A nanobody against a TIGR02444 family protein

The starting design is a nanobody that lays its CDR3 across the helices of a TIGR02444 family protein from Sphingomonadales, with CDR2 and part of the framework resting alongside. All structures and binding effects here come from modelling, and none is an experimental finding.

Target: MTVARLSREACSLWQFSLAVYEQPQVPPACLMLQDCYGVDVNLLLYAGWRAWRGDALSDAGCVSALRRSDIWRQELVFPLRALRRRAGDLARENPGFAQAYAAVKSCELELEKQQQAMLADGWVHDQGAEADIATTLQVFAASMGIIEEGEVKPALATITAAMESIAR

Starting binder: QVQLQESGGGLVQAGGSLRLSCAASGSTFSEYIMGWYRQAPGKQRELLASISERGSTWYADSVKDRFTISRDNAKNTVYLQINSLKPEDTAVYYCNSAEKLGFYWIAGYWGQGTQVTVSS

Folding the sequences together gives this model.
Amino acid sequence: MTVARLSREACSLWQFSLAVYEQPQVPPACLMLQDCYGVDVNLLLYAGWRAWRGDALSDAGCVSALRRSDIWRQELVFPLRALRRRAGDLARENPGFAQAYAAVKSCELELEKQQQAMLADGWVHDQGAEADIATTLQVFAASMGIIEEGEVKPALATITAAMESIAR
Amino acid sequence: QVQLQESGGGLVQAGGSLRLSCAASGSTFSEYIMGWYRQAPGKQRELLASISERGSTWYADSVKDRFTISRDNAKNTVYLQINSLKPEDTAVYYCNSAEKLGFYWIAGYWGQGTQVTVSS
């Protein structure tokens, strides 16, 4: 008898993220948070997923998640994004670079998938507690120093409502 | 690749209106979030409004109630109606597509934009 059978019924972080994004108001809110405030959308989804499961990040957990994301992004994601942008510029000028551009985009996606897998598998060490999604996302934004910016709270409310609609 | 061309800018007096258009070329316009941005001299580019592939909209607080984004997928065009214009709305206005990569968004190619100048 395998230990994994009950955990297979649990909604994974990736599956939770897909379900949240299916709601049409969520993608524009995430785009705004990413572009205007530098939010790592996958950390936001992770924080919400933990709260949704009844295992919310503590204040210290949010800080730890942001610190780990910052190292991961600086060492892997940002160099790869810079390469993708330059490969895209080359591909616009020379179609011979189209495959290189696509390969870099694919690599970016695989890093994103791996980041979510590591998050789901305990990459951020934090014993959680019961807290609602709204509170957890507000703590996350406060830890980034952006909670008082005018558009942030409405966007978090939109995303919170979407997460709350996901059945367990 | 999606190529974007903005038009409809110009000089207008305060309180006036303009309709900006963004024509897209490419096979997948209906699958992207389209956004309108502006950039005043010496300032960073700011997102003003977006519209999802399914028509859901978002507006920055500074322009809500004055600006309206819409899309016409049959014409591969996104519009920004900009009303009750103020001198502080003076900027180059850009559209851009947002391509989904996992749960991140990557911006398409930035064109030259269209200048909006609001005189008092």

Numbering is sequential along each chain, not an antibody scheme. The binder's F103 sits among target W14, S17, L18, Y21 and L45, while its Y104 hydrogen-bonds to target D40, N42 and Q115. Binder W105 covers target Y21, P27 and L31, and binder I106 leans against target R84. CDR2 lies by the target's P24 and P28. Each candidate mutates the baseline, the best design so far.

The first candidate changes R to K at position 54 and I to G at position 106, and the predicted interface is far less stable. Binder R54 had hydrogen-bonded to the backbone of target E22 and touched P24, while I106 met target R84. The variant cannot be placed reliably, so there are no new contacts to interpret.

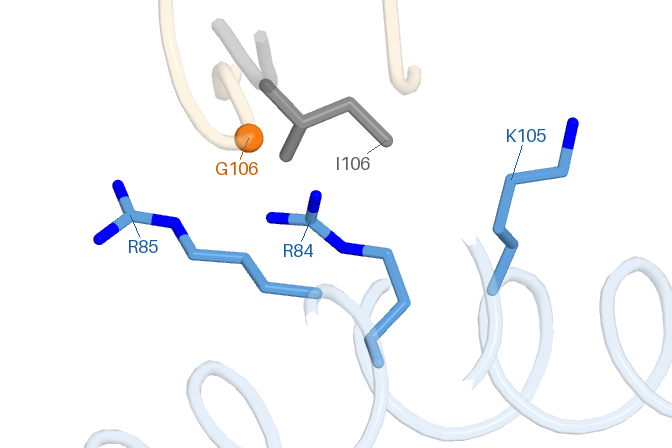
I to G at position 106 near target R84, R85 and K105, with the old side chain gray, the new one orange and target residues blue. In every panel, a dashed line is a polar contact in that particular model; some don't hold up in repeat predictions, and the text doesn't count them.

With S to N at position 52 and G to L at position 108, predicted binding surpasses the baseline's. Binder residue 52 gives up target P28 and finds no consistent partner, and the new leucine only grazes target R84 and Y101. The binder settles differently, bringing its L47 to target P28, W58 to target Q25 and L101 to target K105. The gain may lie in that reseating, though neither mutation can be credited alone. Both carry forward.

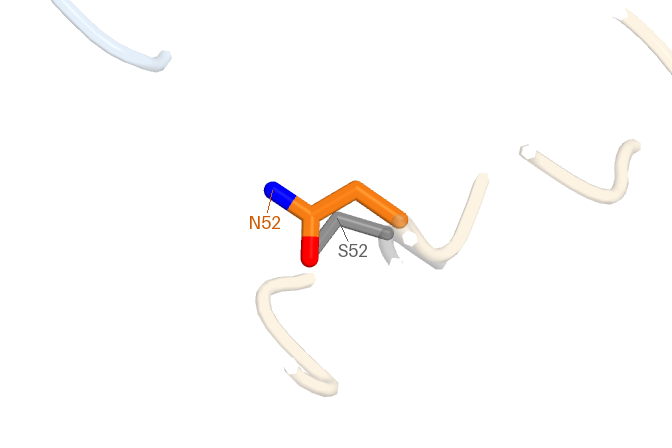
S to N at position 52, with the old binder overlaid on the new pose and no target residue close enough to draw.

Once L to N at position 101 and Y to S at position 104 are made, the modelled interaction is badly undermined. The binder's leucine had lain against target K105, E108 and L109, and its tyrosine against target W14, N42, L109 and E112. Both replacements form hydrogen bonds, but the binder moves and neither reaches target W14 or L109. The polar contacts apparently cannot repay the lost hydrophobic burial.

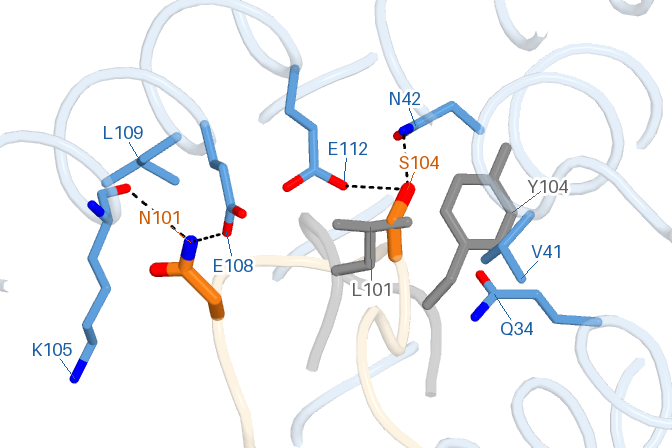
Y to S at position 104 and L to N at position 101, overlaid on the new pose, with target N42, K105, E108, L109 and E112.

The modelled complex suggests that L to M at position 101 with F to V at position 103 greatly loosens binding. Methionine keeps the leucine's partners, whereas valine retains target W14 and L18 but loses S17 and Y21, and the binder changes position. An underfilled pocket at binder position 103 is the likelier cause.

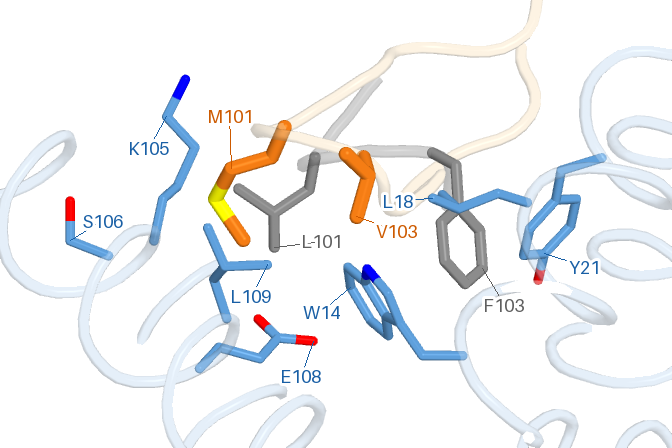
F to V at position 103 and L to M at position 101, with target W14, L18, Y21, K105, E108 and L109.

On its own, I to G at position 106 sharply weakens predicted binding. The isoleucine's contact with target R84 gives way to glancing encounters, and as the binder reorients, its L101 and Y104 both leave target L109. I suspect the branched side chain both covers the arginine's aliphatic stem and steadies CDR3, which flexible glycine cannot do.

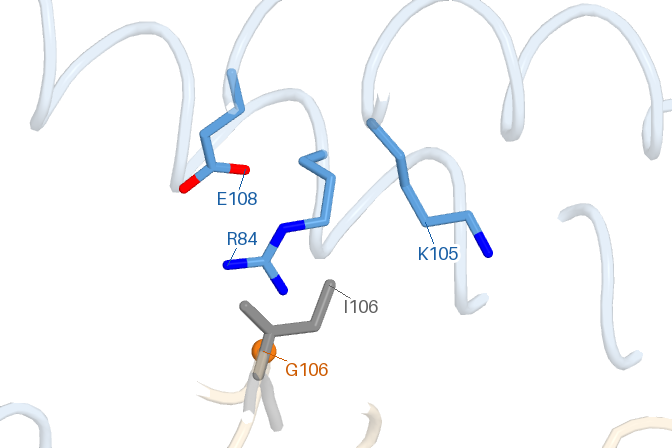
I to G at position 106, with target R84, K105 and E108.

Changing W to F at position 58 probably leaves the binder holding the target more tightly. The tryptophan had rested on target Q25 and P28; phenylalanine moves to P24 and Q25, and binder Y32 picks up target R92. The smaller ring seems to fit this proline-rich turn better while still offering a flat face. It joins the baseline.

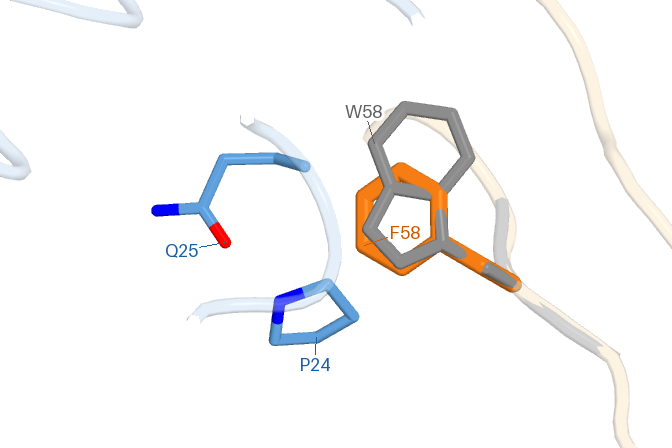
W to F at position 58, overlaid on the new pose, with target P24 and Q25.

After L to N at position 101 and W to G at position 105, the predicted interface is more stable. The asparagine gives up target E108 and L109 but stays against K105 and hydrogen-bonds to its backbone. Glycine merely skims the surface where tryptophan had covered target P27, P28 and L31. The binder resettles with its I33 on target P24 and P27, so shedding bulk may allow a better seating. The same asparagine appeared in an earlier losing pair, so its own contribution is uncertain. Both mutations are kept.

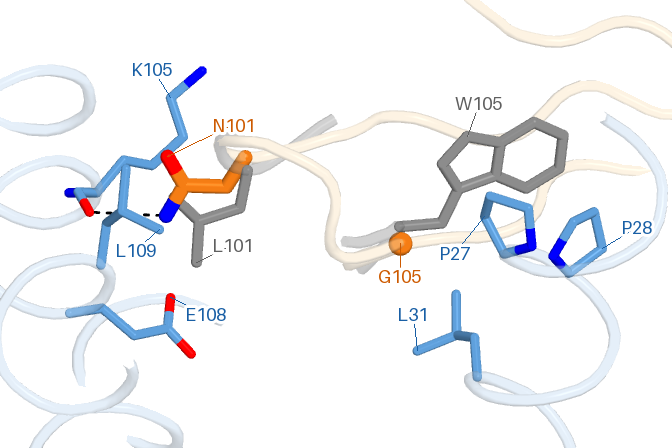
L to N at position 101 and W to G at position 105, with target P27, P28, L31, K105, E108 and L109.

With T to W at position 57 and L to K at position 108, predicted binding trails the baseline's. Either residue at binder position 57 only brushes target P24. Binder L108 now lies on target P28 and L31, and lysine keeps only L31, plausibly because a charged chain suits that nonpolar patch poorly. Binder E99 also loses its links to target Y101 and K105.

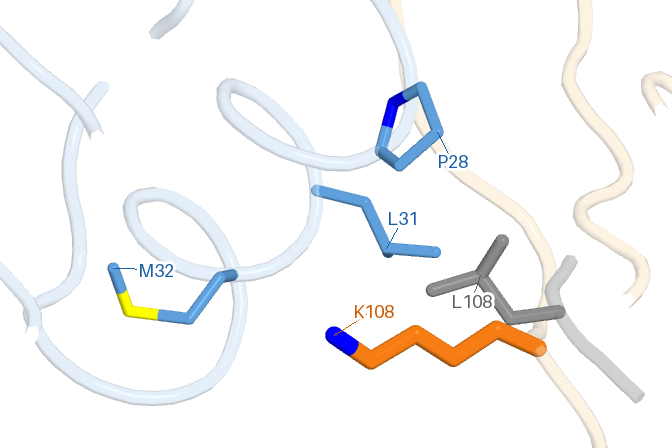
L to K at position 108, with target P28, L31 and M32.

Once E to K at position 99 and I to G at position 106 are made, the computed interaction is weakened. Binder E99 had a hydrogen bond to target Y101 and a salt bridge to target K105, and reversing the charge forfeits both. Glycine loses I106's backbone hydrogen bond to target R84 and its contact with K105. Either loss could account for the decline.

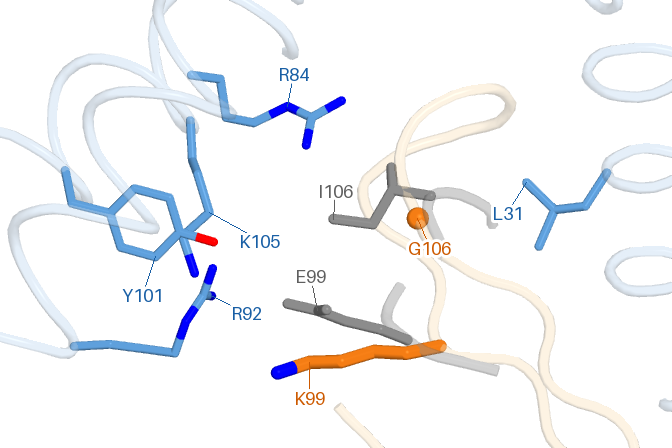
I to G at position 106 and E to K at position 99, with target L31, R84, R92, Y101 and K105.

The model suggests that F to I at position 58 with I to Q at position 106 loosens binding considerably. Residue 58 of the binder leaves target P24 and Q25 for P28, and the glutamine hardly reaches target R84. In the altered pose, binder I33 and S50 also lose target P24, and binder E46 approaches the like-charged target E151.

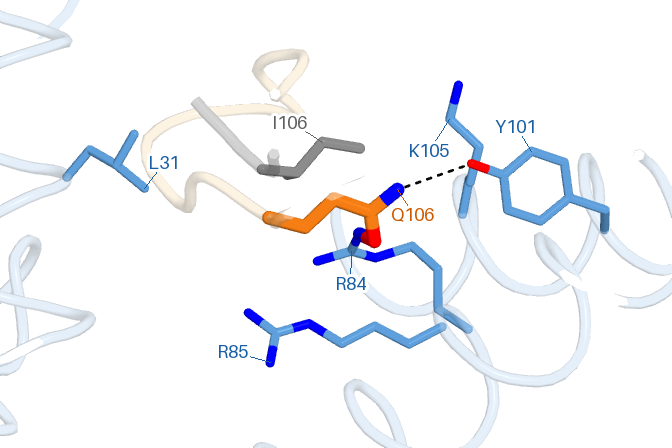
I to Q at position 106, with target L31, R84, R85, Y101 and K105.

Together, S to I at position 50 and F to M at position 103 weaken predicted binding severely. Methionine keeps the phenylalanine's partners and adds target L45, though a flexible chain may fill the pocket less well than a ring. Isoleucine reaches target P28 but cannot make the serine's hydrogen bond to the backbone of target Q25. Binder N52 also loses its bond to the backbone of target E22, so disruption of CDR2 may be responsible.

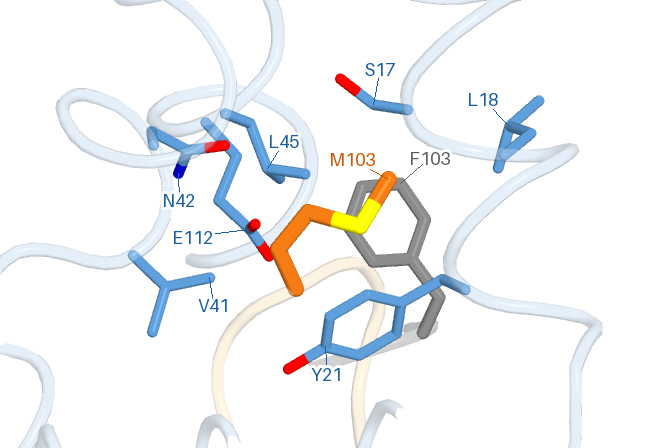
F to M at position 103, overlaid on the new pose, with target S17, L18, Y21, L45 and E112.

Changing G to D at position 105 and I to G at position 106 probably leaves the binder holding on far less tightly. The aspartate leaves glycine's spot near target P27 and L31 to form salt bridges with target R81, R84 and R85, but also comes close to the acidic target E108. Binder residue 106 loses target R84, and binder E99 loses target K105. The new ion pairs evidently do not compensate.

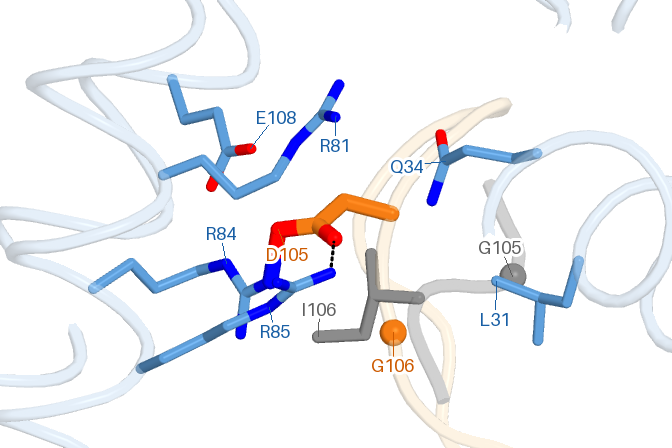
G to D at position 105 and I to G at position 106, overlaid on the new pose, with target R81, R84, R85 and E108.

After G to F at position 105 alone, the modelled interface is much less stable. The ring covers target P27, P28 and L31, much as tryptophan did, but binder I33 loses target P24 and P27, and binder S50 loses P24. Bulk here seems to prop the neighbouring loops away from the target.

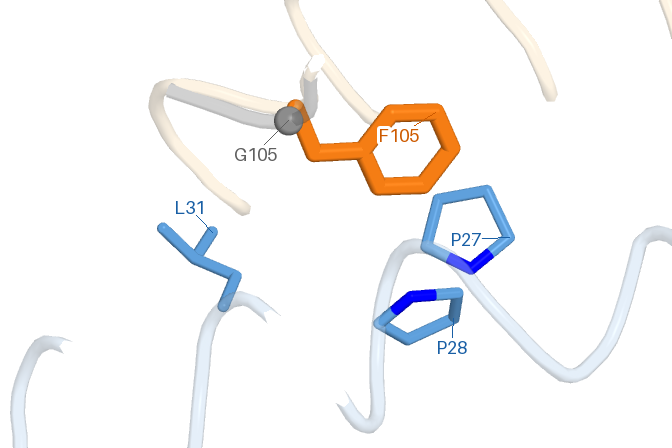
G to F at position 105, with target P27, P28 and L31.

With T to P at position 57 and I to L at position 106, predicted binding falls far behind the baseline's. Proline, like threonine, scarcely meets target P24, though it may strain the binder's backbone. Leucine still touches target R84 but loses the hydrogen bond to it and the contact with target K105, and binder E99 loses both its partners. Isoleucine's particular shape may matter, but the proline confounds that reading.

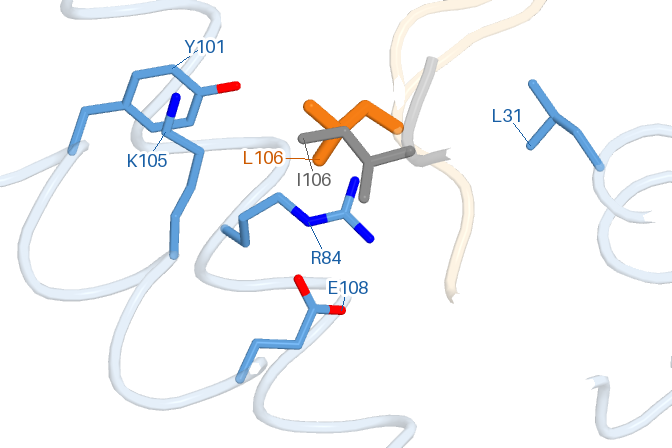
I to L at position 106, with target L31, R84, Y101, K105 and E108.

Once F to N at position 58 and L to V at position 108 are made, the computed interaction is heavily undermined. Asparagine keeps target Q25 but loses P24, and valine leaves target P28 and L31 for R92. As the binder moves, its Y104 comes off target W14 and L109. Both replacements probably offer too little hydrophobic surface to hold the seating.

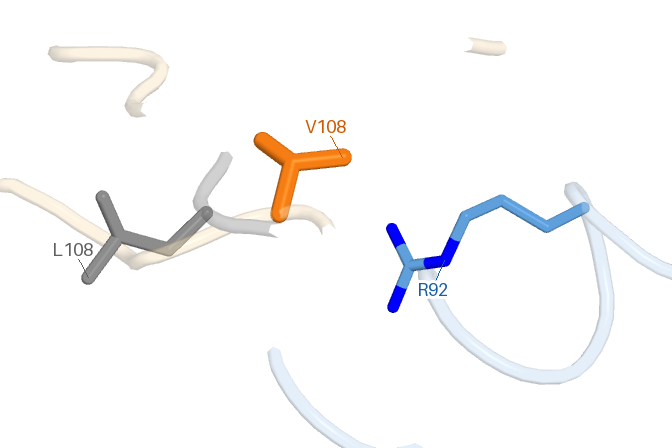
L to V at position 108, overlaid on the new pose, with target R92.

The best design is therefore the seventh candidate, carrying S to N at position 52, W to F at position 58, L to N at position 101, W to G at position 105 and G to L at position 108. It is predicted to bind far better than the start, with a confidently modelled interface.

Final binder: QVQLQESGGGLVQAGGSLRLSCAASGSTFSEYIMGWYRQAPGKQRELLASINERGSTFYADSVKDRFTISRDNAKNTVYLQINSLKPEDTAVYYCNSAEKNGFYGIALYWGQGTQVTVSS

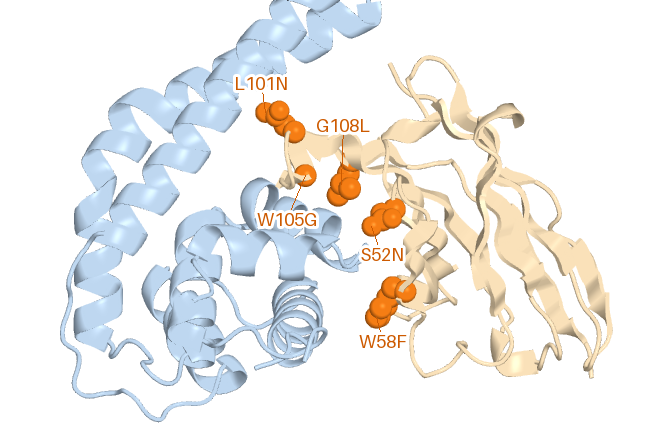
The whole final complex, with the target pale blue, the binder pale orange and side chains that differ from the start as orange spheres.

For this target, the predictions favor two aromatic anchors in CDR3: binder F103 among target W14, S17, L18 and Y21, and binder Y104 against target W14, V41, L109 and E112, hydrogen-bonded to N42. They favor isoleucine at binder position 106 against target R84, leucine at binder position 108 over target P28 and L31, and an acid at binder position 99 facing target K105, whose backbone can also bond to binder N101. Around target E22 to Q25, they favor phenylalanine at binder position 58 and hydrogen bonds from binder S50 and N52, with binder R54 pairing with target E22.

The clearest things to avoid, each tested alone, are glycine at binder position 106 and a bulky ring at binder position 105, where the best design has glycine. Shrinking the aromatic anchors or trading hydrophobic contacts for polar ones also tends to fare poorly in the models, although that evidence comes from paired mutations.